The target is a BspA family leucine-rich repeat surface protein from Triparma, or possibly one domain of it, with the sequence: MLASWCEERCWQAGVRRDAEAARETYGPISIWNTSEATNMKRLFCGHSDCDGYEAAEDFNEDTSRWDVSNVTTMAYMFNYACAFNGDLSSWNVSNVTTMKTMFCEAFAFNGNLSSWDVSNVTDMSWMFGRAEAFNGDLSSWDVSNVTTMEMFCEAKAFDKDTIKNWELKGKDTVGMFEASDAFFY

The starting design is an 88-residue minibinder with the sequence: MKLEAMKLKDKNGNTVYVSKRDGQVYASVSKDPDAPVPDFDGGDVSPATVEKKPDDTVVITIEGYDEPIEVSYDEFKDAAWEYARSQQ

Folding the sequences together gives this model.
């Protein structure tokens, strides 16, 4: 009964409206076979610009066992997923190239991301914007391929000392912790 | 939806619009509380500078306008966040 990648089924079944029907057909989301997925852009986006955003605002189901090893984009994946605080520590994100806005306004999220291999990511812009509970240890992250550091705008719980050893030479750090900094001369 | 400008209200109730284009800050001010967003491409705005004071007041100095525009830093931060977020 487990079927191939659920990306189209999640949208067709409406994670946002038809999650109950999808669960009856494919089982709880925690056991879905995600191994063929390459694109998880906006999958649980609760922002009003995303289709079906109302259902994702309350999303907090267990995806810890998902095989995301073939995923290349997670842009906006949990944007405004206000209730989400799931365990993502075992995810293999080594093929991901963009995490743009991934946890922006994910107000409850404080998951352990310290083991993530982000060395192929080039875009983390706004990844933790207003992720107000997030205070994860990112000290081991290799951000050498990330082009702008505008990542932690108003991430009020984040201890920036944990990334003090990041190699930031040559990177644009304007707005890294505060969007308004771009306007001061 | 992409915002053309930050919308602010100064201490006197004036409507202030601020945008940054090609590294230069532009602004306009109107006593009309319902003033629409100005035409940033049509010359309805003037070059401006923005300075954060130690007391958490933000001062906006608009070229050609003699009185400084004062807004709270908290309000400025919120507007800047919404503006920058809309560009993403």
């Amino acid at each position: 009964m487990l079927a191939s990648w659920c990306e189209e089924r999640c949208w067709q079944a409406g994670v946002r409206r038809d999650a109950e029907a999808a669960r009856e057909t494919y089982g709880p989301i925690s056991i879905w076979n995600t191994s063929e997925a390459t694109n998880m852009k906006r999958l649980f986006c609760g922002h009003s610009d995303c289709d079906g955003y109302e259902a994702a605002e309350d999303f907090n189901e267990d995806t810890s066992r998902w095989d995301v090893s073939n995923v290349t984009t997670m842009a906006y994946m949990f944007n405004y997923a206000c209730a989400f605080n799931g365990d993502l520590s075992s995810w293999n994100v080594s093929n991901v190239t963009t995490m743009k806005t991934m946890f922006c306004e994910a107000f409850a999220f404080n998951g352990n991301l310290s083991s993530w291999d982000v060395s192929n990511v080039t875009d983390m812009s706004w990844m933790f914007g207003r992720a107000e509970a997030f205070n994860g240890d990112l000290s081991s992250w290799d951000v050498s391929n990330v082009t702008t550091m505008e990542m932690f705008c108003e991430a009020k719980a984040f201890d920036k000392d944990t990334i003090k050893n990041w190699e930031l030479k040559g990177k644009d750090t304007v707005g890294m912790f505060e969007a308004s900094d771009a306007f001061f001369y | 939806m992409k915002l053309e400008a930050m919308k602010l209200k100064d201490k006197n109730g004036n409507t202030v619009y601020v945008s940054k284009r090609d590294g230069q800050v532009y602004a306009s001010v109107s006593k009309d509380p319902d003033a629409p967003v100005p035409d940033f491409d049509g010359g309805d705005v003037s070059p401006a500078t923005v300075e954060k004071k130690p007391d958490d007041t933000v001062v906006i100095t608009i070229e050609g306008y003699d009185e400084p525009i004062e807004v709270s830093y908290d309000e400025f931060k919120d507007a800047a966040w919404e503006y920058a977020r809309s560009q993403q």

The site has two parts. In one, F183 and F184 project from a helical stretch near the target's C-terminus and are enclosed by the binder's strands and helix. The other is a set of target loops that present W126 among charged residues, including K100, E105, R130, E150 and E154. The binder's helix spans both parts, and its C-terminal tail reaches the loops. All structures and effects described here come from computation, and none was measured by experiment.

The first candidate, E82Q/R85Q, is predicted to diminish binding severely. In the starting design, binder R85 forms a salt bridge with target E105, hydrogen-bonds to N79 and lies against C104 and W126, whereas binder E82 only grazes target R130. Two charges are removed from the helix, and the binder can no longer be placed reliably. Because the substitutions come together, neither can be singled out as the cause.

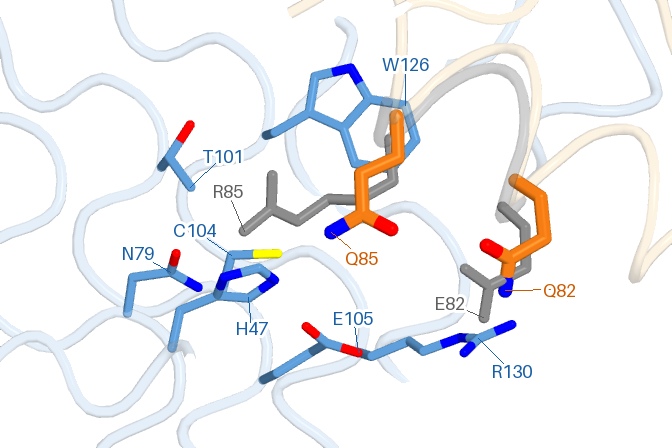
E82Q/R85Q near target E105, W126 and R130, with old side chains in gray, new ones in orange and target residues in blue. The close-ups each come from a single predicted structure, whose polar contacts are dashed; only those that persist from model to model count as bonds in the text.

With W81K, the design comes out far behind in the prediction. The binder's tryptophan sits mid-helix, covering target C104, E105, W126, R130, C153 and E154, and the lysine variant yields no dependable complex. A thin, flexible chain probably cannot replace a flat ring on this surface, and its positive charge would lie near target R130.

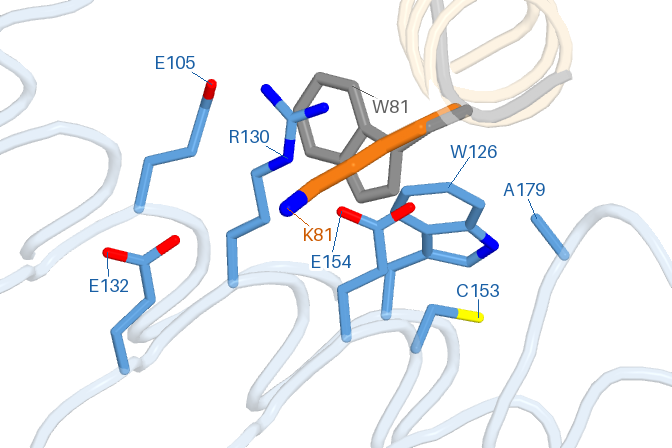
W81K, laid onto the earlier design's pose, with target E105, W126, R130, C153 and E154.

V25F is predicted to be strongly deleterious, leaving the binding mode unresolved. The original valine, on the binder's third strand, makes only marginal contact with target F183. So little contact does not explain the loss, although a much larger ring may crowd the pocket for F183 or disturb the binder's own core.

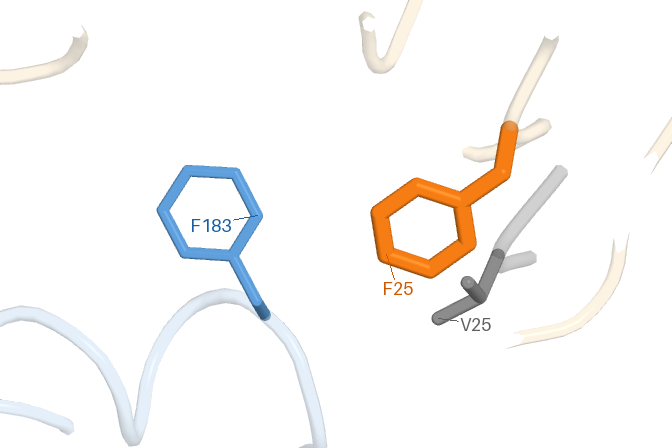
V25F beside target F183.

Under E51W, on the fourth strand, the modelled interface deteriorates. Binder position 51 hardly reaches target F184 as either glutamate or tryptophan, so the added bulk brings little new contact. Elsewhere, binder V50 gains a backbone hydrogen bond with target Y185, while binder V18 loses its contact with F183. This suggests a shift of the strands that costs more than it returns.

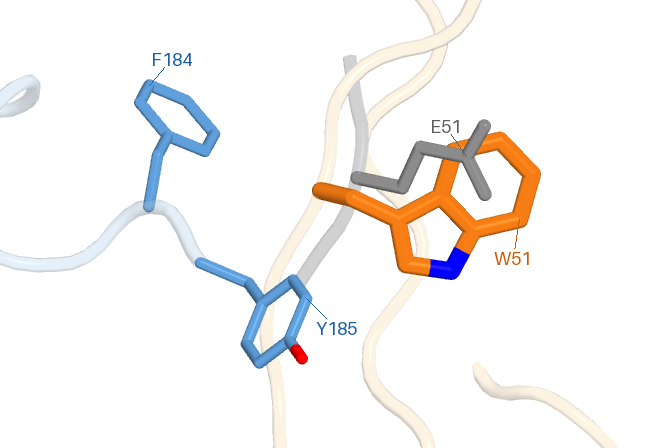
E51W with target F184 and Y185.

The next candidate, K20E/K77S, is predicted to diminish binding sharply. Binder K20, on the second strand, donates a hydrogen bond to the backbone of target A182 and rests against F183, while binder K77, in the helix, lies along target E178. The variant has no credible placement. Glutamate cannot donate that hydrogen bond, serine is much shorter than lysine, and the binder becomes more negative opposite an acidic target. Any of these could contribute.

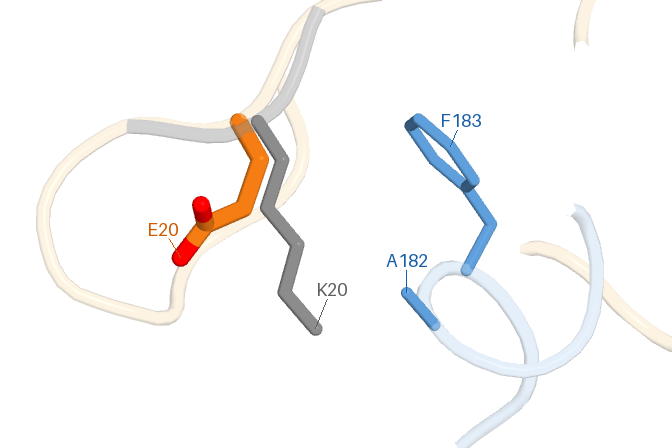
K20E, laid onto the earlier design's pose, with target A182 and F183.

V58A comes out behind in the prediction. The valine, on the binder's fifth strand, helps enclose target F184, and alanine keeps no consistent contact with the target. Binder V25 now meets F183 and binder Y73 hydrogen-bonds to E178 and S180, while binder K77 leaves E178 and binder D78 moves away from the like charge of E154. These adjustments apparently do not make up for the thinner hydrophobic wall around F184.

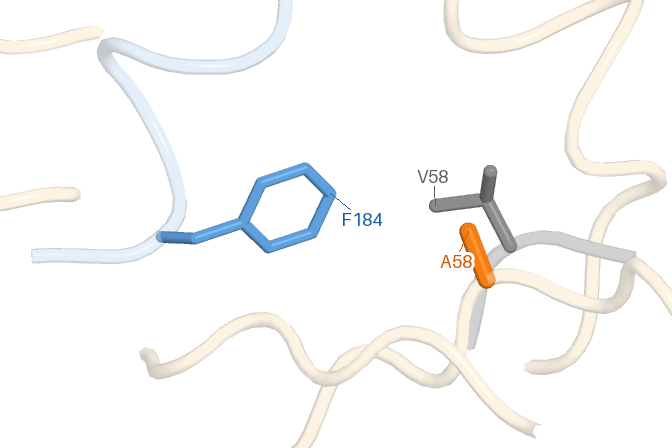
V58A next to target F184.

R85S is predicted to be neutral, so the starting design remains the best design so far. Serine stays in contact with target W126 but gives up the arginine's salt bridge to E105, hydrogen bond to N79 and contact with C104. Those interactions therefore seem dispensable, perhaps because exposed polar contacts compete with water. The large penalty for E82Q/R85Q is then unlikely to reflect the loss of arginine alone, and may involve E82Q, glutamine at 85 or the combination.

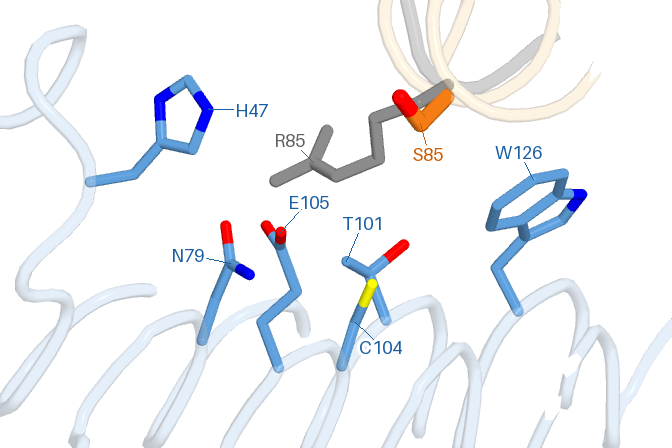
R85S with target N79, C104, E105 and W126.

For F76P, the modelled interface deteriorates drastically, and no trustworthy pose remains. Binder F76 normally reaches from the helix to target S180, F183 and F184, touching both of the projecting rings. Proline removes this aromatic surface and lacks the backbone NH that a helix needs, so both packing and helix geometry are likely to suffer.

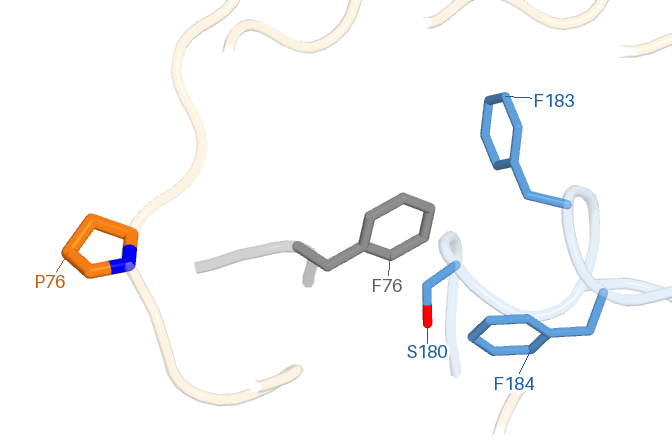
F76P, laid onto the earlier design's pose, with target S180, F183 and F184.

A84R is predicted to boost binding. Alanine at this position, late in the binder's helix, touches only target W126. Arginine keeps that contact, extends to A179 and F183, and forms a salt bridge with E150. Its long side chain seems to fill unused space between the two parts of the site while bringing a positive charge to an acidic partner. This becomes the best design so far, and R84 is carried forward.

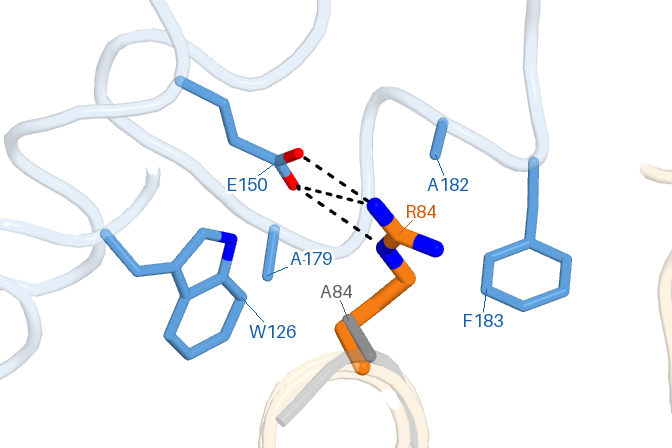
A84R with target W126, E150, A179 and F183.

On this background, K77D is predicted to be highly deleterious. The binder's lysine lies against target E178, and with aspartate the complex cannot be modelled with any certainty. The likely reason is that a short acidic side chain loses that contact and adds repulsion near E178 and E154. The result also fits K20E/K77S, which removed the same lysine.

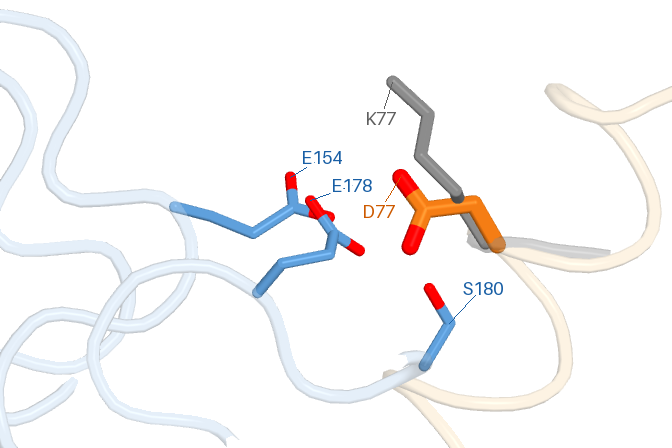
K77D, laid onto the earlier design's pose, with target E154, E178 and S180.

M1R leaves predicted binding essentially unchanged and is not retained. In the A84R design, the binder's N-terminal methionine only brushes target D49, and arginine does the same. An opposite charge nearby evidently offers little when no steady pairing forms, as may be expected at a mobile chain end.

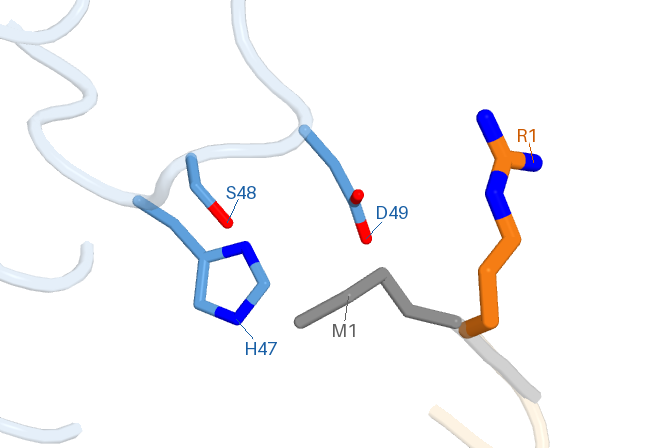
M1R near target H47, S48 and D49.

With F76V, the candidate comes out behind in the prediction. Where the binder's phenylalanine contacts target S180, F183 and F184, valine only skims S180 and F184. A new hydrogen bond from binder Y73 to S180 and a new contact from binder A80 to A179 do not compensate. The penalty is milder than for proline, but both results suggest that position 76 needs the reach of a large hydrophobic side chain.

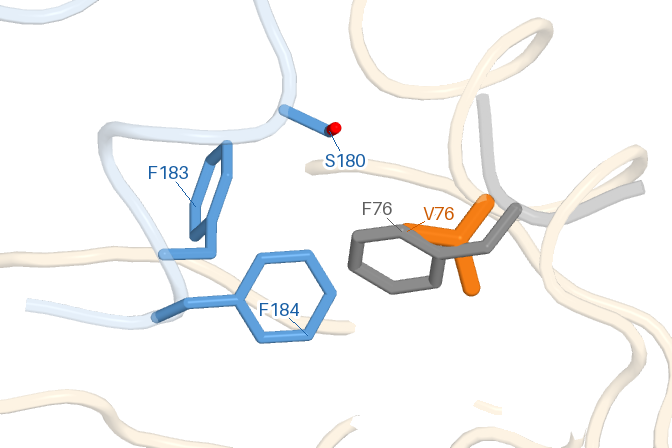
F76V with target S180, F183 and F184.

V50A/Q88Y is predicted to be beneficial. On the binder's fourth strand, A50 still contacts target F184, as valine did. At the C-terminus, Q88 made a backbone hydrogen bond to target Y76, hydrogen-bonded to K100 and touched W126. Y88 makes backbone hydrogen bonds to both Y76 and K100, lies against K100, S125 and W126, and adds a hydrogen bond to E150. A ring with a polar tip plausibly suits this mixed surface, although neither substitution is tested alone. Both join R84 in the best design so far.

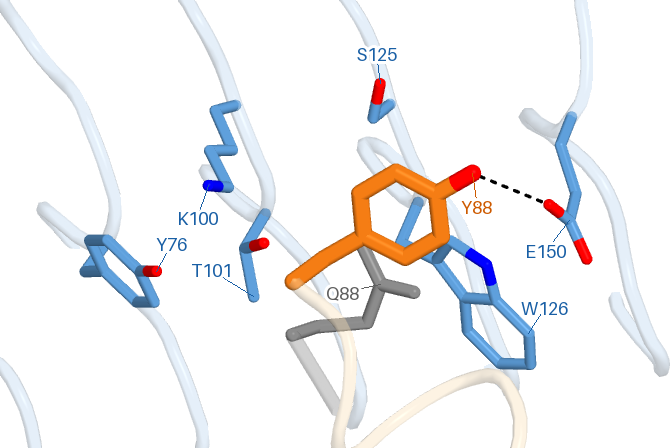
Q88Y with target Y76, K100, S125, W126 and E150.

When K20L/Y88R is introduced, the modelled interface deteriorates. Binder L20 touches target A182 and F183 but cannot make the lysine's hydrogen bond to the A182 backbone. Binder R88 keeps only the W126 contact, losing the tyrosine's hydrogen bonds and its contacts with K100 and S125. In the helix, W81 gains target G129 and C153, while R85 gains a hydrogen bond to target H47 and loses C104. Both substituted positions give up hydrogen bonds, and either or both may account for the decline.

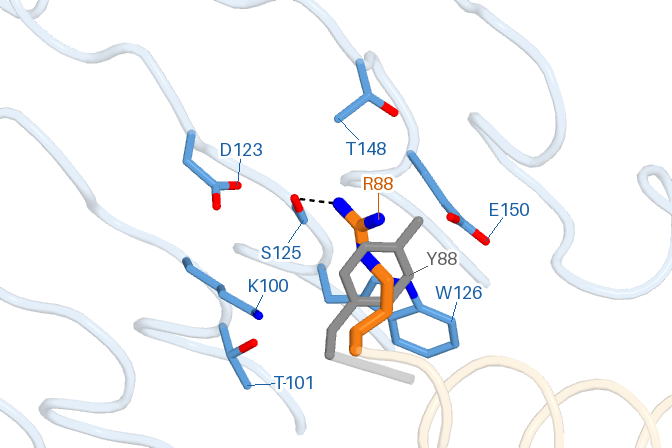
Y88R with target K100, S125, W126 and E150.

W81F comes out ahead in the prediction and is kept. In the preceding best design, the binder's tryptophan contacts target E105, W126, R130 and E154. Phenylalanine retains the last three and exchanges E105 for C153, and neighboring binder E82 gains a salt bridge with R130. The smaller ring may let the helix settle more favorably against the loops. Taken with W81K, this suggests that the position needs an aromatic face, but not the full size of tryptophan.

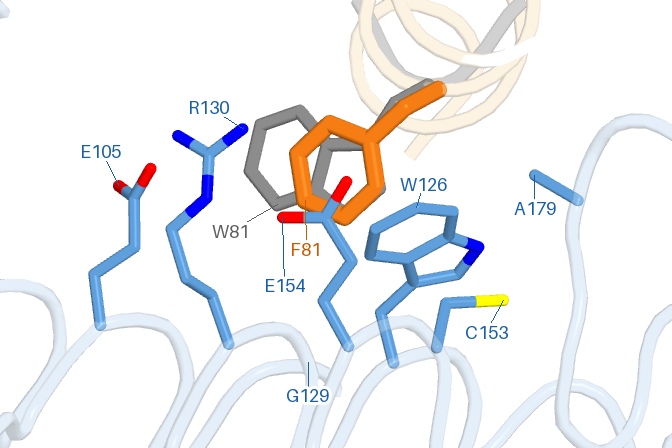
W81F with target E105, W126, R130, C153 and E154.

The best design overall carries V50A/W81F/A84R/Q88Y. It comes out far ahead of the starting design in the prediction, and its interface is modelled with confidence. Its sequence is: MKLEAMKLKDKNGNTVYVSKRDGQVYASVSKDPDAPVPDFDGGDVSPATAEKKPDDTVVITIEGYDEPIEVSYDEFKDAAFEYRRSQY

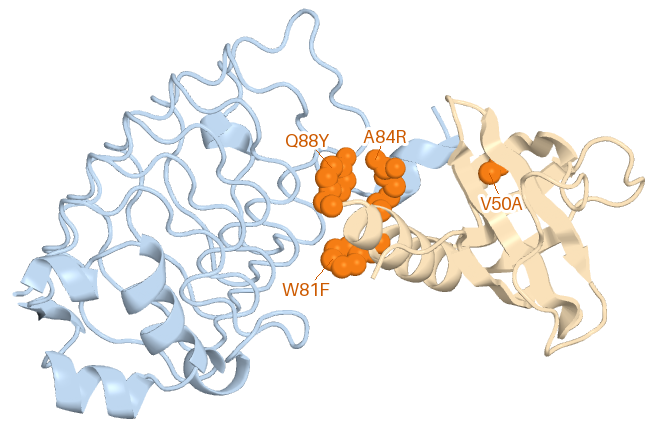
The final complex, with the target in pale blue, the binder in pale orange and the side chains that differ from the start as orange spheres.

For this target, the predictions favor a close, largely hydrophobic enclosure of F183 and F184. Binder M6, V18, K20, V25, A80 and Y83 surround F183, while A50, K52, V58 and Y73 surround F184, and F76 touches both. Position 76 does best with its large ring, and valine is preferred to alanine at 58 and to phenylalanine at 25. Toward the target's loops, the predictions favor phenylalanine at binder position 81 and arginine at 84, which links W126 and F183 and pairs with E150. They also favor keeping lysine at 77 beside target E178. Tyrosine at 88, the hydrogen-bonding lysine at 20 and glutamate at 82 appear useful, though they were changed only in pairs. Binder position 85 tolerates serine and position 1 tolerates arginine, without predicted gain. The changes to avoid are proline or a small side chain at 76, lysine at 81, an acidic residue at 77, and large rings at strand positions 25 and 51.